Student: The target is a Peptidase C14 caspase domain-containing protein from Cladophialophora.

Target sequence: MQPLAPRPKVYQLPSPHQDLHTTPVPHPAAPPLYYCTGSKFCVRGKRKAVLIGINYFNKRGQLRGCVDDVKNMAAYLNLCFGYDKNDMVILTDDQRRLISQPTKINILTAITWLVKDARPGDSLILYYSGHGRCPALDENDDICPLDFNTAGFITSDERQQIMTRSLLPGVSLSIILDTYHPENYFASG

Starting minibinder: MDDDEARRRDRDRILTIITLHNGEIYRAKFILGDDPDSQVEVVDVEDEDFVAFALRIVRNLYRR

Predicted complex (target, then binder):
């Protein structure tokens, strides 16, 4: 029996009641991430985001909170980090417009837009809340589009190739995958 | 159908944060439970400043 990868560190998540207001707190000399307002890189560039939330309404494996996760993250980025709502692309399956549906094509188009013409000092965010395929801690997960049954998944390799191929030095790109792994979702009988 | 593999998993929500900047890759992965007191597991823990940033994102996901 081969041992698994080295054990990761475990942190206790602070109680929510200890963080009742949303005022940002300063970080010590962290890397110039979008989260640190006042950084030379965070302050001077564009702040763009793609936010994807998929509940898979009326499908096997429907989730309940992913659209709300996107709404909360959009408000957080807008109120605390100065991301303008006009610089956010929001793909959620509670929206009626076809261009706003989180299909594979729409997601690939949005992440291409996110990194296109990025300049040093830009702070870019991809947030995804939906199903994941691989719960292993030592692997990156895939994006499961609304139409995955016909279009397939967006693999970590495919995503990385689109987003890093033309990324200039000085651009900050954060990819946040919030994946749910309910029992038996991808099992077959 | 066999549910034994799914029942042996303790994870149902996983947050992966990857930041790329100037050729550096910062990576953290958290296992999130329903209970706000649940522990989280982190991979690639060498950069404490990135972990602090990532934990702030995690806290916001529990904010109500």
């Amino acid at each position: 029996m081969q041992p698994l990868a080295p054990r990761p560190k475990v942190y206790q998540l602070p109680s929510p009641h200890q963080d009742l207001h949303t005022t940002p707190v300063p970080h010590p000399a962290a890397p110039p991430l979008y989260y640190c307002t006042g950084s030379k890189f965070c302050v001077r560039g564009k702040r763009k985001a793609v936010l994807i939330g998929i509940n898979y309404f009326n499908k096997r494996g429907q989730l309940r909170g992913c659209v709300d996760d996107v709404k909360n993250m959009a408000a957080y980025l807008n109120l605390c980090f100065g991301y303008d709502k006009n610089d956010m692309v929001i793909l959620t399956d509670d929206q009626r417009r076809l261009i706003s549906q989180p299909t594979k094509i729409n997601i690939l188009t949005a992440i291409t837009w996110l990194v296109k013409d990025a300049r040093p000092g830009d702070s870019l965010i991809l947030y995804y809340s939906g199903h994941g395929r691989c719960p292993a801690l030592d692997e990156n997960d895939d994006i499961c589009p609304l139409d995955f049954n016909t279009a397939g998944f967006i693999t970590s390799d495919e995503r990385q190739q689109i987003m890093t191929r033309s990324l200039l030095p000085g651009v900050s790109l954060s990819i946040i995958l919030d994946t749910y792994h309910p029992e038996n979702y991808f099992a077959s009988g | 159908m066999d549910d034994d593999e799914a029942r042996r998993r303790d994870r149902d929500r996983i947050l992966t944060i990857i930041t790329l900047h100037n050729g550096e890759i910062y990576r953290a992965k958290f296992i999130l439970g329903d209970d706000p007191d649940s522990q989280v597991e982190v991979v690639d823990v060498e950069d404490e400043d990135f972990v602090a940033f990532a934990l702030r994102i995690v806290r916001n996901l529990y904010r109500r």

Tutor: All structures and binding changes here are computed predictions, not observations.

Student: True or false: mutating the binder's Asp3 to Lys, Val42 to Thr and Asp49 to Gly would beat the starting design, our first template.

Tutor: False, they are predicted to tie. Val42, on the binder's third strand, pairs its backbone with target Lys9 and rests against Tyr11; Thr does neither. Positions 3 and 49 contribute little either way. New contacts, including a hydrogen bond from binder Thr16 to target Asn140, may compensate.

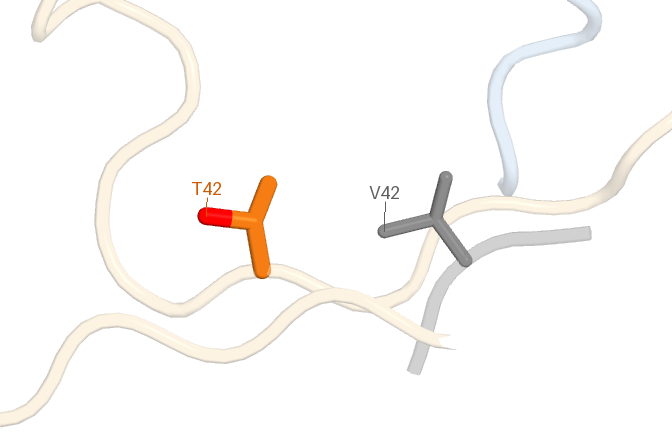
Val42 to Thr, with the old binder overlaid on the new pose and no target residue close enough to draw; close-ups show old side chains in gray, new in orange and target residues in blue. Dashes in these pictures mark polar contacts in a single prediction; the text counts only contacts that most of the models share.

Student: After Asp37 to Ala and Ala52 to His, does binding go down?

Tutor: No, predicted binding stays level. Position 37, on the third strand, loses a backbone hydrogen bond to target Gln12, apparently a dispensable one. Position 52, on the second helix, has no lasting contact as either residue.

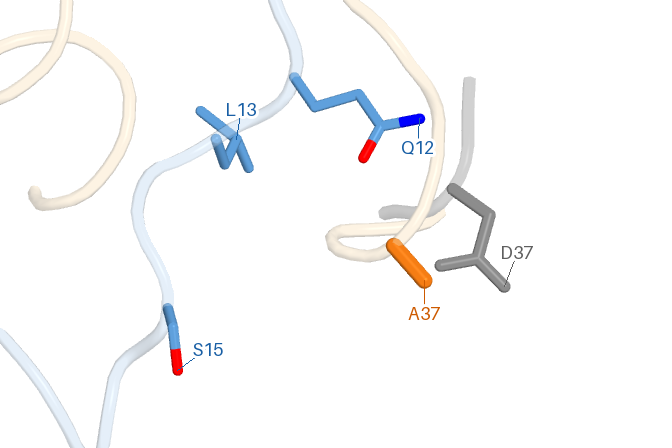
Asp37 to Ala, with target Gln12, Leu13 and Ser15.

Student: Can you tell me whether Asn22 to Ala, Arg27 to Val and Arg56 to Leu improve or worsen binding?

Tutor: Neither; the prediction is neutral. The binder repositions, and loop residue 22 loses its hydrogen bond to target Gly170. On the second helix, Arg56 touches target Pro24 and Val25, whereas Leu56 makes a backbone hydrogen bond to Tyr76, perhaps an even trade. Position 27 stays out of contact.

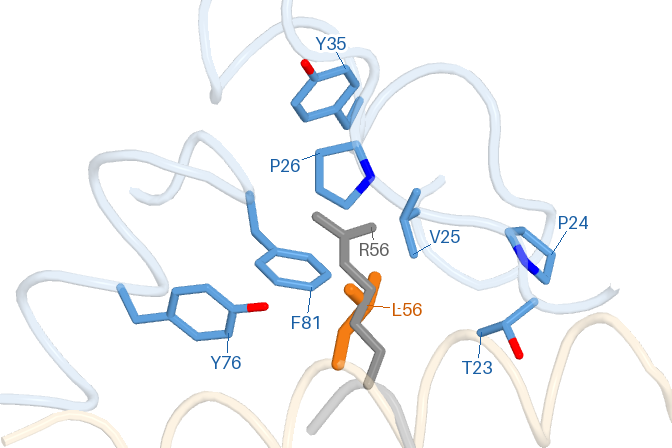
Arg56 to Leu, with target residues including Pro24, Val25 and Tyr76.

Student: Could Glu41 to Asp with Asn60 to Glu weaken the interaction?

Tutor: Unlikely; it is expected to stay similar. The binder shifts, and the shorter acid at strand position 41 touches target Tyr11 instead of Pro8. Helix position 60 lies against target Tyr76 whether neutral or charged.

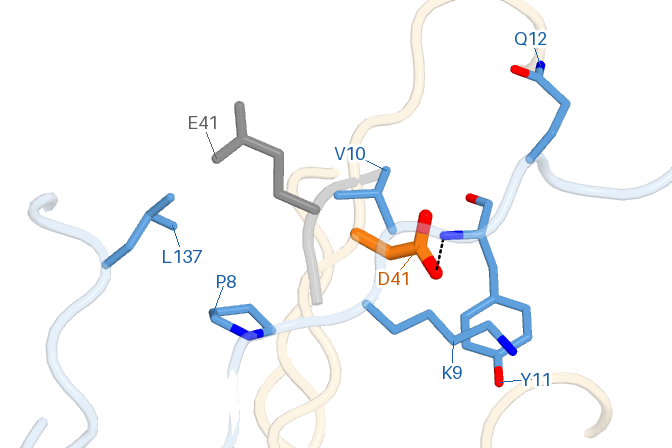
Glu41 to Asp, with target residues including Pro8 and Tyr11.

Student: True or false: Phe50 to Val with Tyr62 to Phe would outperform the template.

Tutor: False, it is predicted to underperform. Both sit on the second helix. Tyr62 meets target Leu13, and Phe62 loses that contact. Phe50 has no stable target contact and Val50 only grazes Pro28, though the smaller side chain might support the binder's own fold less well. Either mutation could be responsible, and the variant is dropped.

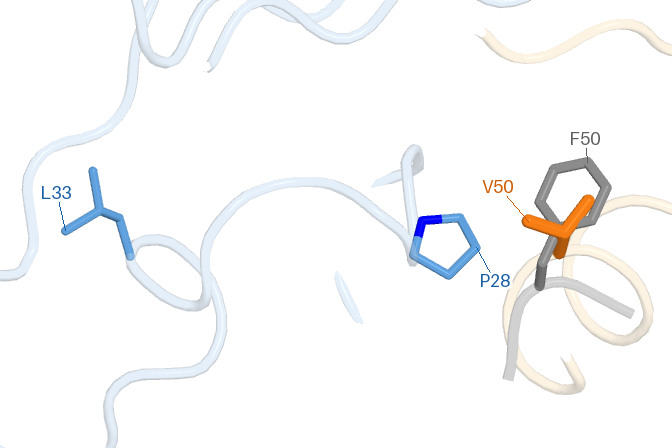
Phe50 to Val, with target Pro28 and Leu33.

Student: Does binding drop after Met1 to His and Asp49 to Leu?

Tutor: No, it holds level in the model. Neither residue at the binder's N-terminus engages the target. Asp49 only brushes target Pro28, and Leu49 finds no partner, so its added hydrophobicity seems to go unused.

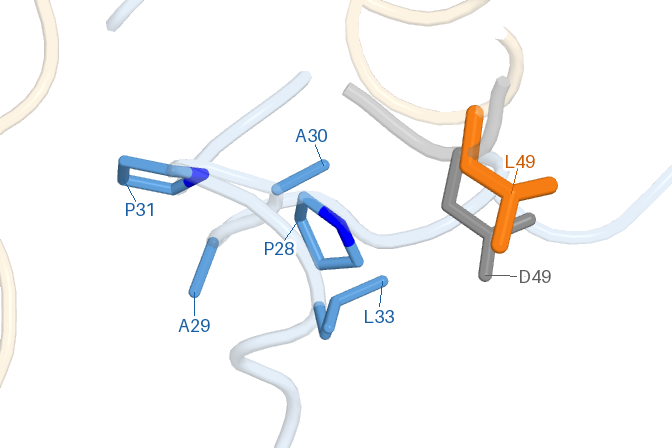
Asp49 to Leu, with target Pro28, Ala29, Ala30, Pro31 and Leu33.

Student: Do Lys29 to Tyr and Phe53 to Asp improve or worsen binding?

Tutor: Neither, by prediction. On the second strand, Tyr29 keeps the lysine's contact with target Leu137 and adds Asp138. The binder moves, and helix residue Asp53 meets target Leu33, where Phe53 had no regular partner. An acid is a poor match for leucine, so extra contact need not mean extra affinity.

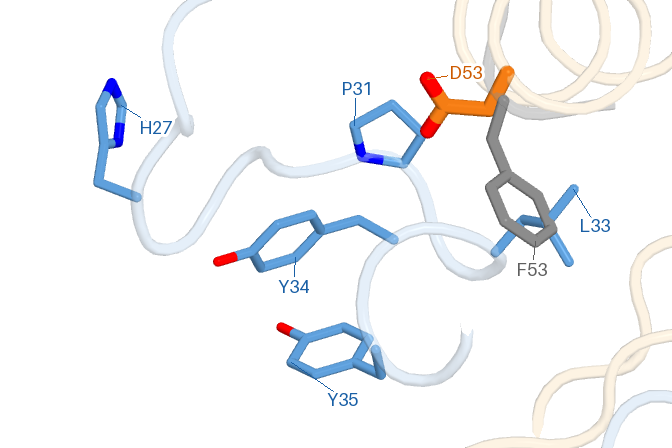
Phe53 to Asp, with target residues including Leu33, Tyr34 and Tyr35.

Student: Could Asp2 to Thr with Ser38 to Leu weaken the interaction?

Tutor: Unlikely; it is predicted to strengthen it. On the third strand, Ser38 hardly reaches target Leu13, while Leu38 nestles against it. Burying nonpolar surface between leucines is a plausible cause, since position 2 merely loses a faint contact with target Asn184. However, the mutations come together, and the binder also resettles, bringing its Asp12 against target His181 and Pro182 and its Thr19 against Phe41. This becomes the template.

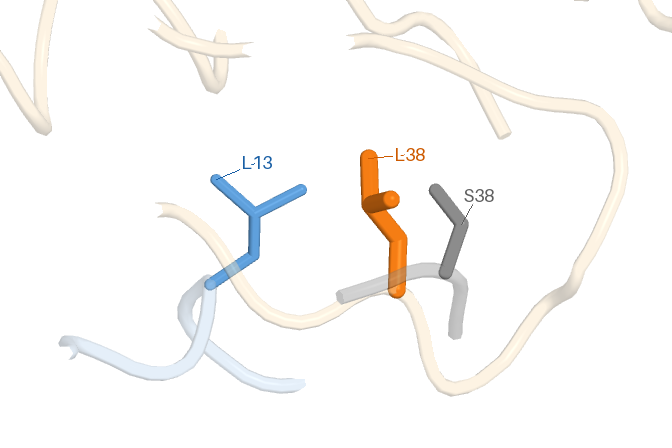
Ser38 to Leu, with target Leu13.

Student: True or false: Leu15 to Arg, Thr16 to Val and Asn22 to Thr would outperform this template.

Tutor: False, predicted binding is far worse. Positions 15 and 16 lie on the first strand, which pairs with a target strand. Arg15 adds a salt bridge to target Asp178, which Leu15 simply touches. Val16 keeps the backbone bond to Leu177 and meets Asp138 and Glu139. Thr22 still bonds to Gly170 and adds Pro169. Meanwhile binder Lys29 loses its hold on target Ala136, Leu137 and Glu139.

The contacts don't readily explain so large a drop. Burying a charge at 15, or putting nonpolar valine beside acids, might be costly, but neither is isolated.

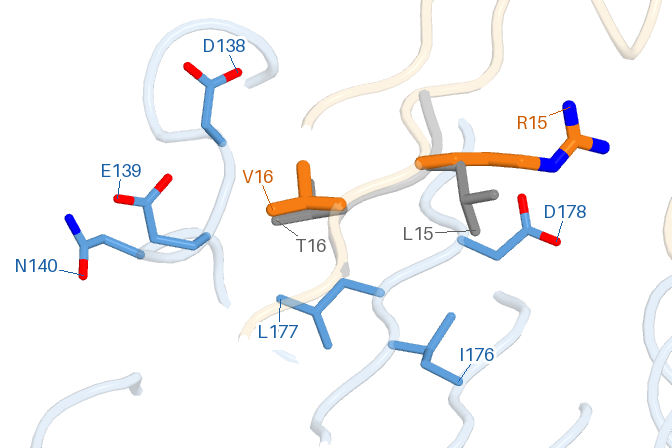
Leu15 to Arg and Thr16 to Val, with target residues including Asp138, Glu139, Leu177 and Asp178.

Student: After Asp12 to Gly and Asn22 to Asp, does binding go down?

Tutor: No, it is modelled as level. Asp12, ending the first helix, has a backbone bond to target His181 and touches Pro182; Gly12 only skims Thr179 and His181. Asp22 preserves the bond to Gly170. The contacts at 12 appear expendable.

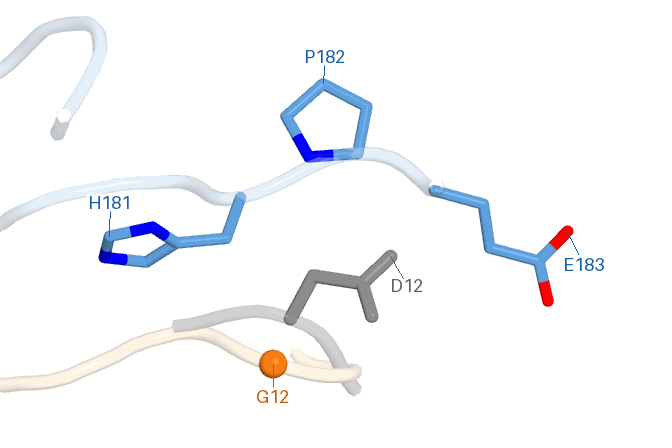
Asp12 to Gly, with target His181, Pro182 and Glu183.

Student: Can you tell me whether His21 to Trp, Gln39 to Tyr and Asn60 to Ile help or hurt?

Tutor: Neither; they look neutral in the prediction. At the first strand's end, Trp21 keeps target Lys40 and trades Gly170 for Ser39 and Ser172. Tyr39 gives up the glutamine's contact with Val10, while Ile60 adds Met73 alongside Tyr76. Gains and losses may cancel.

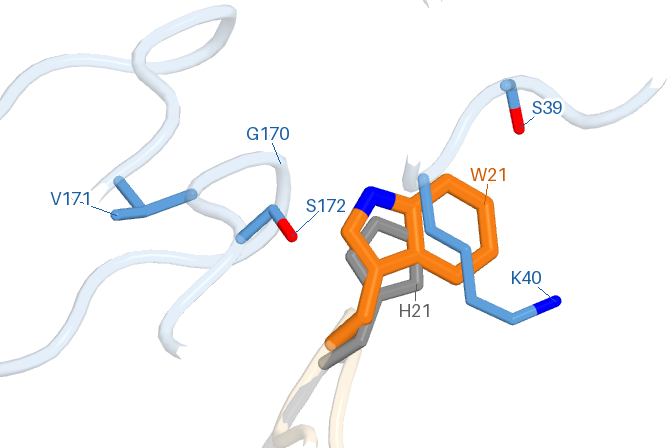
His21 to Trp, with target Ser39, Lys40, Gly170, Val171 and Ser172.

Student: Could Met1 to Phe with Ile17 to Glu weaken the interaction?

Tutor: Yes, it is predicted to weaken it greatly. Ile17, midway along the first strand, sits against target Ile176. Glu17 scarcely touches it, the binder shifts, and binder Leu20 loses its side-chain contact with Leu173. Position 1 only loses glancing contacts with Arg64 and Gly65, and tolerated His earlier. The likelier culprit is therefore a charge placed against a hydrophobic surface.

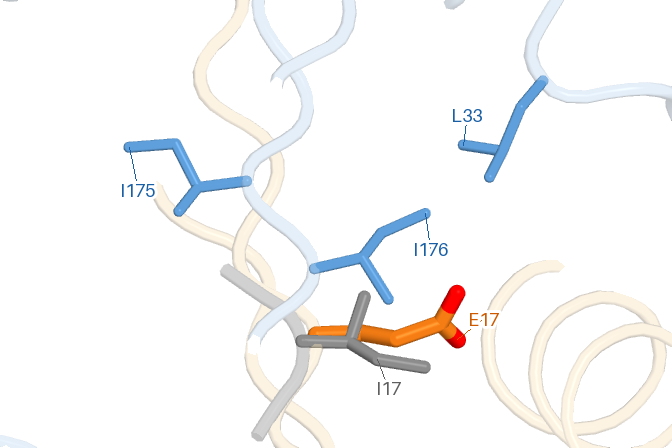
Ile17 to Glu, with target Leu33, Ile175 and Ile176.

Student: True or false: His21 to Val, Val51 to Leu and Arg56 to Ala would outperform the template.

Tutor: False, the model has them tied. Val21 touches target Ser172 instead of Lys40 and Gly170, and helix position 51 loses Tyr11. Ala56 keeps the bond to target Tyr76, which uses the binder's backbone and so needs no long side chain.

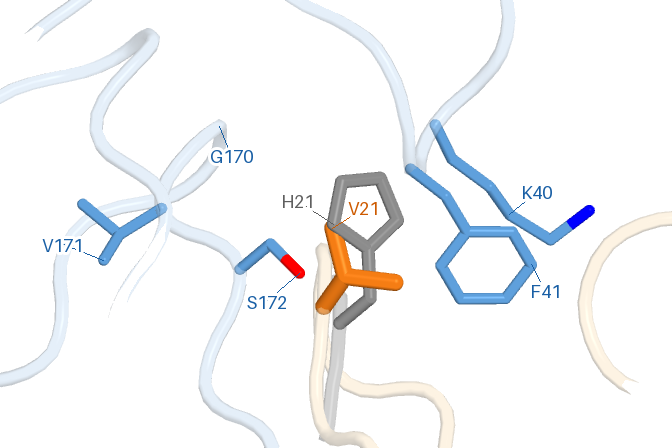
His21 to Val, with target residues including Lys40, Gly170 and Ser172.

Student: Does binding fall after Arg9 to Lys, Leu20 to Ile and Val40 to Met?

Tutor: No, predicted binding stays level. On the first helix, Arg9 forms a salt bridge with target Asp69 and hydrogen bonds with Arg64 and Tyr180, all of which Lys9 loses. Ile20 stays paired with Leu173 and trades Thr164 for Leu167. Met40 keeps the backbone bond to Tyr11, its side chain touching Tyr11 instead of Leu13. The contacts don't explain why losing the arginine costs so little.

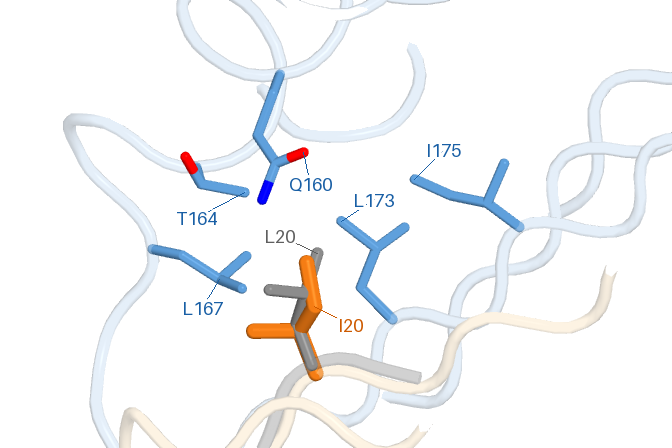
Leu20 to Ile, with target residues including Thr164, Leu167 and Leu173.

Student: Do Leu20 to Ile and Val40 to Met alone improve or worsen binding?

Tutor: Neither; again the prediction is neutral. Ile20 retains only its backbone bond to target Leu173, and Met40 touches Tyr11 without the backbone bond. This differs from the previous variant only at position 9, so Arg and Lys seem interchangeable there.

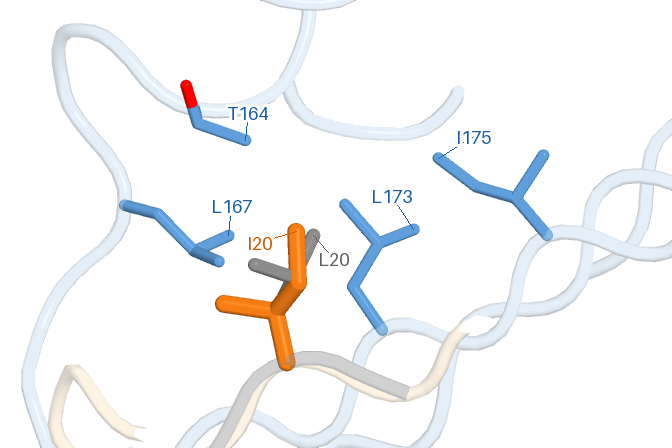
Leu20 to Ile, with target Thr164, Leu167, Leu173 and Ile175.

Student: Could Ile17 to Val, Pro36 to Gly and Val40 to Met weaken the interaction?

Tutor: Unlikely; they are expected to strengthen it. Val17 keeps the hydrophobic contact with target Ile176. Gly36 makes a backbone hydrogen bond to Ser15 that proline, rigid and lacking an amide hydrogen, does not. Met40 spans both Tyr11 and Leu13, and binder Leu38 gains backbone pairing with Leu13, although the second helix loses some contacts there.

Fuller pairing of the third strand may explain the gain. Met40 brings no benefit alongside Ile20, so it cannot be credited alone. This becomes the template.

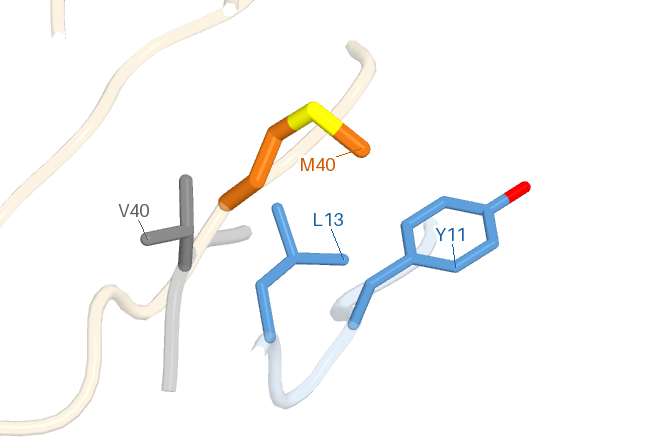
Val40 to Met, with target Tyr11 and Leu13.

Student: Which design is best overall?

Tutor: That one, carrying Asp2 to Thr, Ile17 to Val, Pro36 to Gly, Ser38 to Leu and Val40 to Met. Its predicted binding is far better than the starting design's, with a confidently modelled interface.

Final sequence: MTDDEARRRDRDRILTVITLHNGEIYRAKFILGDDGDLQMEVVDVEDEDFVAFALRIVRNLYRR

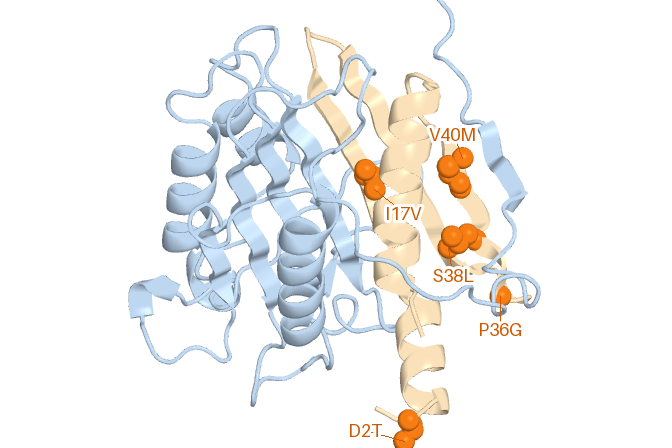
The final complex, with the target pale blue, the binder pale orange and side chains that differ from the start as orange spheres.

Student: What does this target want from a binder?

Tutor: The predictions favor backbone pairing along two target strands. Binder residues 14 to 20 run along target Thr179 to Leu173, with Val or Ile at 17 against Ile176 and Arg13 bridging to Asp69 and Asp178. Binder residues 36 to 42 follow target Ser15 to Lys9, doing best with Gly at 36 and hydrophobic Leu38 and Met40 over Leu13 and Tyr11. The second helix adds nonpolar contacts through Phe53, Ile57 and Leu61, around target Met73, Tyr76, Phe81 and Tyr127.

Positions 12, 21, 56 and 60 appear tolerant. The predictions argue against a charge at 17, and for keeping Leu15, Thr16, Phe50 and Tyr62, though each of those warnings comes from combined mutations. A new salt bridge or a bulkier side chain does not by itself promise better predicted binding.